# Editing a nanobody against Sorangium polyhydroxyalkanoic acid synthase

The nanobody covers a patch of Sorangium polyhydroxyalkanoic acid synthase made of helix, strands and connecting loops, with both hydrophobic and polar side chains. All structures and binding effects described here are computed, not measured.

Target sequence: MNHTVHHDLNDEEAKSAVLRAMAKYCDRYAEYAPSIFWSDERRADLALSFKGFTLSGRLELRPRAVDFAIDMPLPLRMFNRMAIAAIDAEVRRCIDDAHRDRARRRAPSAVAQEAL

Starting nanobody: QVQLVETGGGLVQAGGSLRLSCAASGNISSINIMGWFRQAPGKQRELVAAINIGGITHYADSVKGRFTISRDNTKGSVYLQMNSLKPEDTAVYYCAAKLRRSIGRSYDYWGRGTQVTVSS

Here is the predicted structure of the unmutated complex.
Amino acid sequence: MNHTVHHDLNDEEAKSAVLRAMAKYCDRYAEYAPSIFWSDERRADLALSFKGFTLSGRLELRPRAVDFAIDMPLPLRMFNRMAIAAIDAEVRRCIDDAHRDRARRRAPSAVAQEAL
Amino acid sequence: QVQLVETGGGLVQAGGSLRLSCAASGNISSINIMGWFRQAPGKQRELVAAINIGGITHYADSVKGRFTISRDNTKGSVYLQMNSLKPEDTAVYYCAAKLRRSIGRSYDYWGRGTQVTVSS
């Protein structure tokens, strides 16, 4: 299932916002061993394991857009729409935070510094 | 700080096999992904294979079906079984490790590399 989030950030800002969103998910779901396997500067394969299932996805950074797709195992495919909606909300939140951070040009906090 | 040491490189004829090993030492509890990269002369370093702490693997298309990555979390070791080797596989192979909190493309720790040469 494919989904696109549009933004007006430049490529560096958008990459940073997506990396922050991915870091939050990796922390939240740490017990499921989440991983990001980048194939180049713009594309990544995402994975985590849950009770013998591998949940996987793809991400691509394009100018003014972030594409992602989720490939759930057959028994879990009924949750694709909910998973997309959750990722969309988190990515949009991180994009909005990036817009505010750009506007403020502030010193990084200790936790935010490690994420940036 | 993490140190990575590769072993198992060498010269092999085309169609042959090699097994690379990488031992991690130091603060290894923070490592999520371990992997192998390679760099041939005049080429960019490229990802070959990676494995996370949960055993999920990723392979470059050029090595799928021929190479197998595995991991021993007790020892902090990662292995690359390379079968059906081709002259195109000739490169310096690097072990790399990526922290749990690192989500970008860059790996945080690197070994010094081991040479693999596949003769025709």

Numbering is sequential along each chain, rather than by an antibody scheme. Each candidate edits the working design, the best nanobody so far.

## I51L

Q: What does I51L in CDR2 do?

A: Predicted affinity is about unchanged, and the edit is dropped. Binder Ile51 only grazes target Phe37, and leucine finds no steady contact.

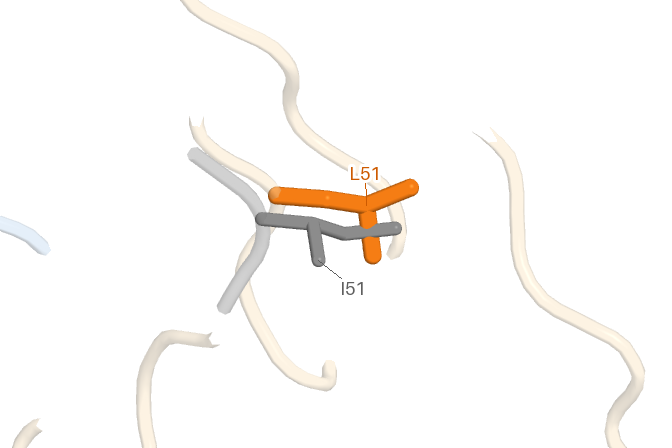
I51L, with the old side chain gray and the new one orange; target residues, blue in other close-ups, are too distant to appear. Here and below, any dashes link polar atoms that lie close in one sampled model; the description keeps to bonds found in a majority of the models.

## I33D

Q: How does I33D in CDR1 fare?

A: It scores level with the working design, so Ile33 stays. Packing against target Phe37 gives way to a hydrogen bond with target Ser35, apparently an even trade.

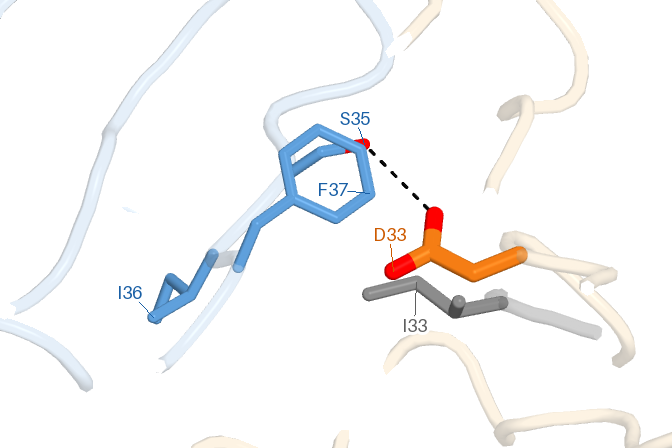
I33D beside target Ser35, Ile36 and Phe37.

## A50Y

Q: What follows from A50Y in CDR2?

A: Predicted affinity falls, and Ala50 stays. Its methyl group rests against target Phe37. Tyrosine may be too bulky there, but this candidate yields no reliable pose to confirm that.

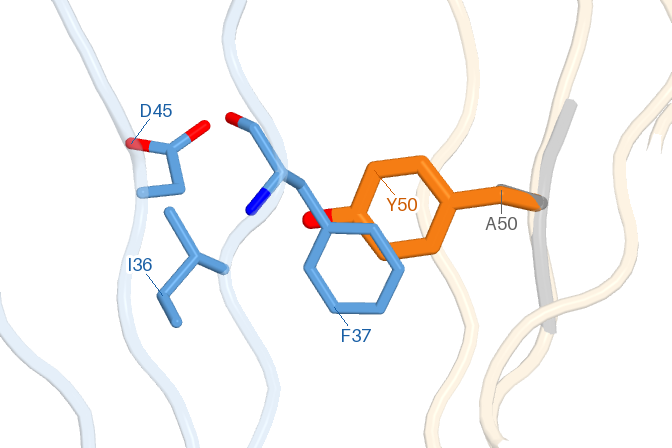
A50Y laid onto the earlier design's pose, with target Ile36, Phe37 and Asp45.

## I103V

Q: Is I103V in CDR3 expected to help or hurt?

A: It is expected to help and is kept. Like isoleucine, valine nestles against target Leu19, Met22, Ala23 and Ile36, while its backbone hydrogen-bonds to target Trp38. The smaller side chain may fit this hydrophobic patch more easily, though the unchanged contacts do not explain the gain.

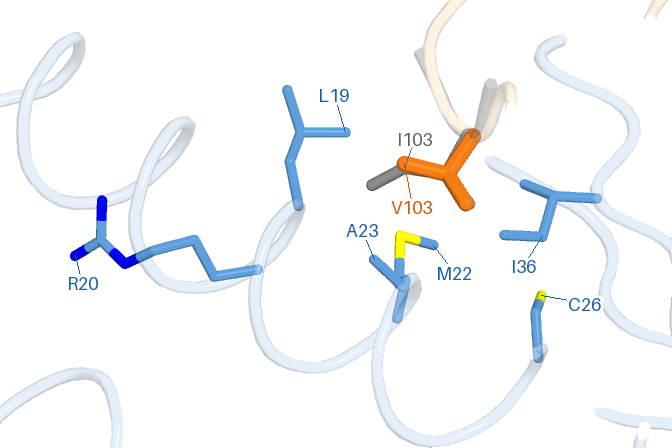
I103V among target Leu19, Met22, Ala23 and Ile36.

## H58W

Q: What does H58W in CDR2 change?

A: Predicted affinity rises, and Trp58 joins the working design. Both side chains lie against target Phe37 and Asp45 and hydrogen-bond to the aspartate, but the larger indole probably covers them better. Binder Leu47 also gains contact with Phe37, while binder Asn52 and Ile56 lose some contacts.

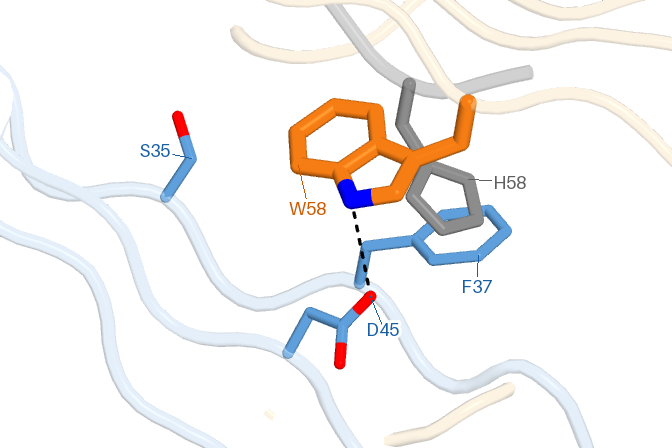
H58W beside target Ser35, Phe37 and Asp45.

## R105P

Q: How does R105P in CDR3 compare?

A: It scores below the working design and is discarded. Binder Arg105 lies along target Trp38 and Asp40 and forms a salt bridge with Glu41. Proline touches target Lys15, Trp38 and Glu41 but is uncharged, so the missing salt bridge is a likely cost.

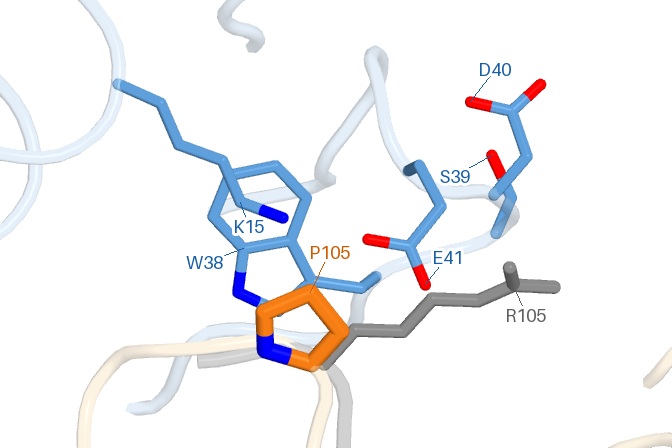
R105P with target Lys15, Trp38, Asp40 and Glu41.

## W58K

Q: What is the effect of W58K?

A: Predicted affinity decreases, so Trp58 remains. Lysine still meets target Phe37, hydrogen-bonds to Ser39 and forms a salt bridge with Asp45. However, packing against Asp45 disappears, as does binder Leu47's contact with Phe37. Charge pairing seems a poor substitute for a broad ring here.

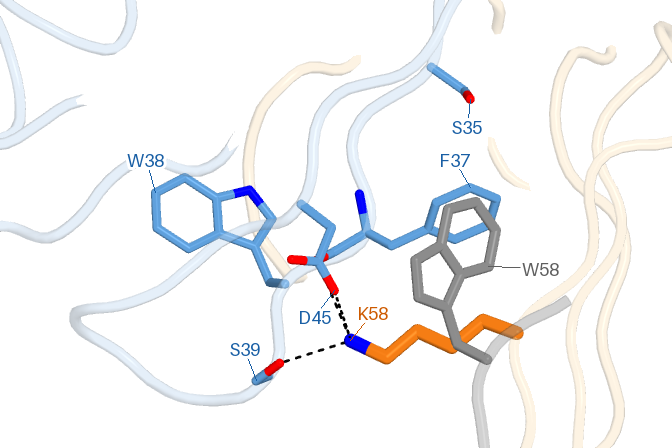
W58K near target Phe37, Ser39 and Asp45.

## V103S and R105Q

Q: What do V103S and R105Q do together?

A: The pair is computed to be unfavorable, and neither is kept. Small, polar serine only skims the hydrophobic patch that valine filled. Glutamine hydrogen-bonds to the backbone of target Glu41 but cannot form the salt bridge. The pose shifts, and binder Lys98 loses its hydrogen bond to target Ile36. Either edit, or both, could be responsible.

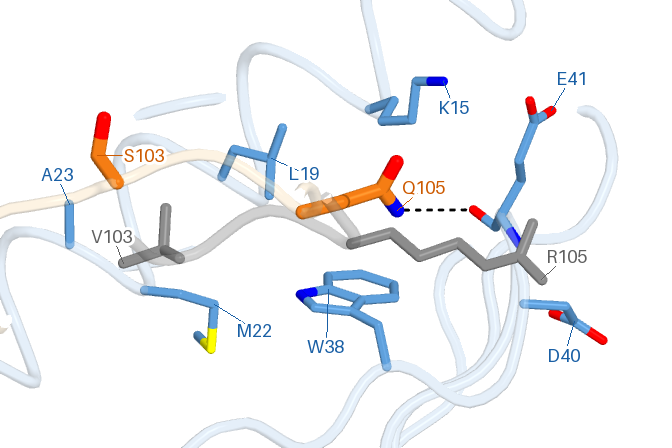
V103S and R105Q with target Leu19, Ala23, Trp38 and Glu41.

## G104T

Q: Which way does G104T in CDR3 move the prediction?

A: Predicted affinity increases, and the edit carries forward. Glycine hardly reaches target Leu19 and Trp38, whereas threonine packs against Leu19. Binder Arg105 also gains a hydrogen bond to the backbone of target Ser39. Added contact or a less flexible loop could account for the gain.

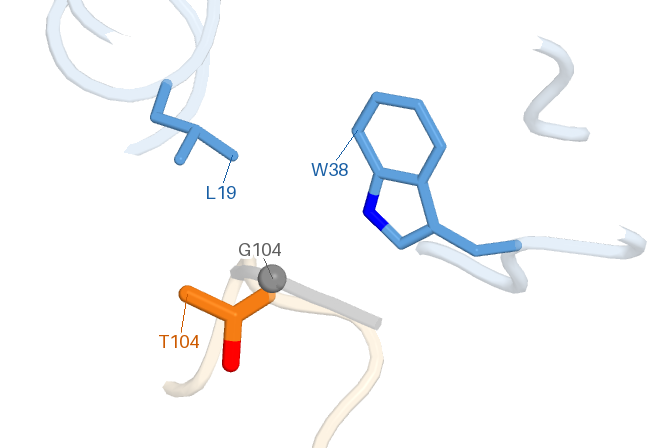
G104T beside target Leu19 and Trp38.

## R105P beside Thr104

Q: How does R105P fare with binder Thr104 in place?

A: Predicted affinity falls, and Arg105 is retained. Proline contacts target Lys15 and Trp38 but gives up the bonds to Ser39 and Glu41. Binder Asn32, Lys98 and Thr104 lose contacts too. This acidic stretch of the target appears to prefer a long, positive side chain.

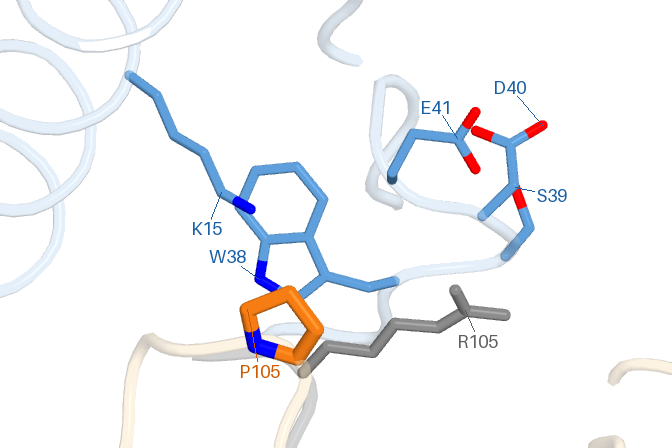
R105P near target Lys15, Trp38, Ser39 and Glu41.

## W58I

Q: What happens with W58I?

A: The candidate scores far below the working design and is set aside. Isoleucine still touches target Phe37 but neither packs against Asp45 nor hydrogen-bonds to it, and binder Leu47 loses Phe37. Hydrophobicity alone seems insufficient at this position.

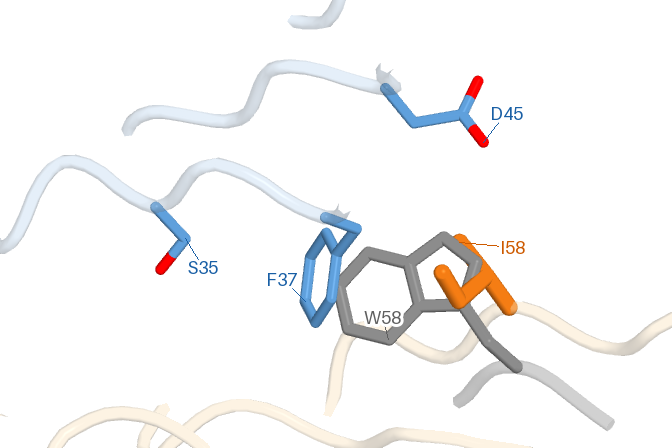
W58I with target Ser35, Phe37 and Asp45.

## I56T

Q: Where does I56T in CDR2 leave predicted affinity?

A: It holds about steady, and Ile56 stays. In this working design, either side chain merely brushes target Ala47 and Thr54, which may be why added polarity matters little.

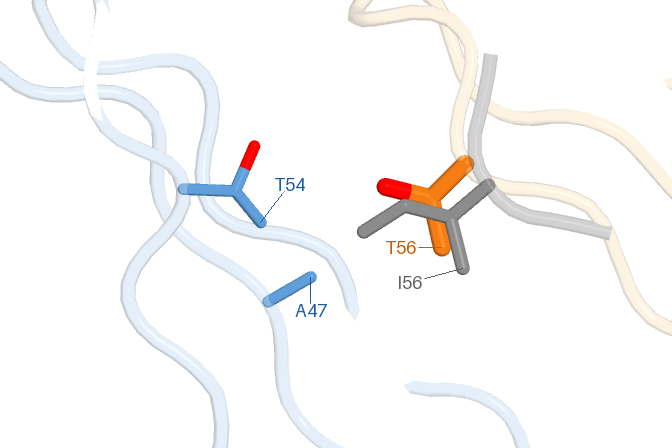
I56T near target Ala47 and Thr54.

## R101G and Y107F

Q: What comes of combining R101G and Y107F in CDR3?

A: The combination is computed to be favorable, and both are kept. Binder Arg101 has no stable target contact, and glycine there only grazes target Cys26. Without tyrosine's hydroxyl, binder Phe107 settles against target Phe37, which Tyr107 scarcely reaches. Binder Asn32 also gains a hydrogen bond to target Ser35. Aromatic packing is a plausible contributor, but neither edit is tested alone.

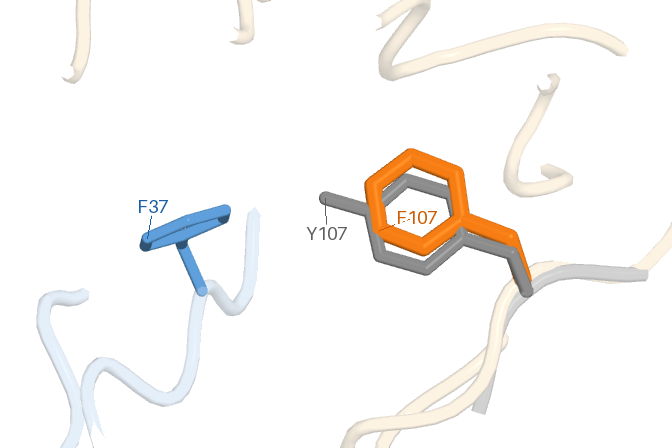
Y107F beside target Phe37.

## I53P and S102N

Q: How do I53P in CDR2 and S102N in CDR3 fare together?

A: Predicted affinity rises, and both enter the working design. Binder position 53 exchanges a faint contact with target Ala33 for one with Ser35, position 102 remains marginal to target Ile36, and binder Thr104 loses its packing against target Leu19. These contacts neither explain the gain nor single out an edit.

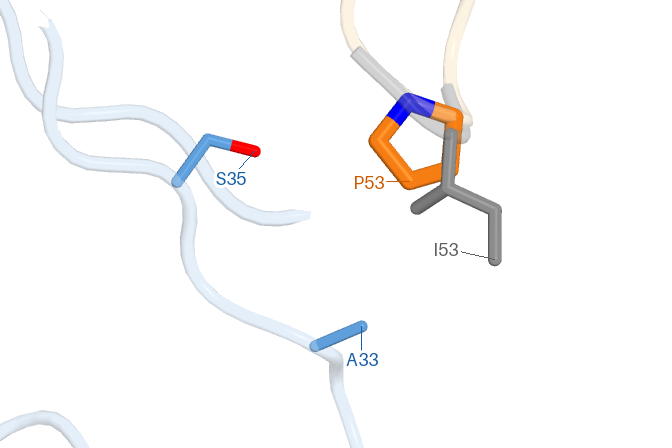
I53P near target Ala33 and Ser35.

## N52D and R100N

Q: What is the result of N52D in CDR2 with R100N in CDR3?

A: The candidate scores about the same, and neither edit is adopted. Aspartate, similar in shape to asparagine, preserves the packing and hydrogen bond with target Ser35. The shorter Asn100 largely withdraws from target Ala33, and binder Asn32 loses its hydrogen bond to Ser35, with no evident net cost.

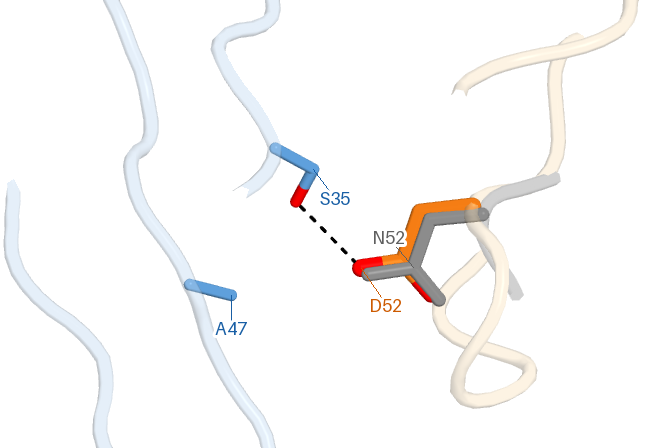
N52D beside target Ser35 and Ala47.

## W58I with Phe107 present

Q: What does W58I do now that the working design includes Phe107?

A: It is expected to hurt, so Trp58 stays. Isoleucine again keeps target Phe37 but forfeits Asp45, while binder Leu47, Arg100 and Arg105 lose contacts. The intervening edits apparently do not make the indole dispensable.

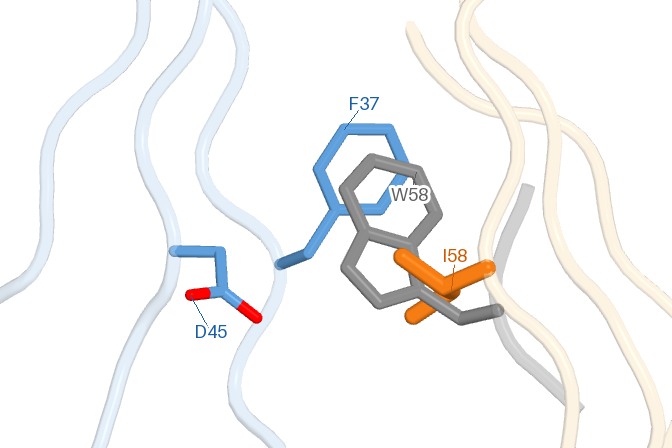
W58I beside target Phe37 and Asp45.

## The resulting design

The best design carries I53P, H58W, R101G, S102N, I103V, G104T and Y107F. Its predicted affinity is far above that of the starting nanobody, and its interface is modelled with confidence.

Final nanobody: QVQLVETGGGLVQAGGSLRLSCAASGNISSINIMGWFRQAPGKQRELVAAINPGGITWYADSVKGRFTISRDNTKGSVYLQMNSLKPEDTAVYYCAAKLRGNVTRSFDYWGRGTQVTVSS

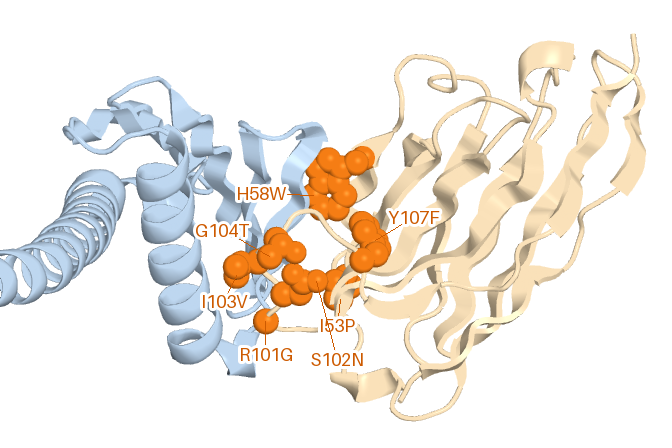
The whole final complex, with the target pale blue, the binder pale orange and side chains that differ from the start as orange spheres.

## What this target wants from a binder

The predictions favor surrounding target Phe37 with binder Ile33, framework Leu47, a small Ala50 and Trp58. Position 58 does best with a large aromatic side chain that also hydrogen-bonds to target Asp45.

In CDR3, they favor compact, hydrophobic Val103 against target Leu19, Met22, Ala23 and Ile36, threonine over glycine at 104, and positive Arg105 reaching along target Trp38 to Glu41. Binder Asn32, Asn52 and Lys98 add hydrogen bonds along the target stretch from Ala33 to Ile36. Gly101 with Phe107, and Pro53 with Asn102, are supported only as pairs.

The predictions argue against tyrosine at binder position 50, lysine or isoleucine at 58, proline at 105, and serine at 103 combined with glutamine at 105.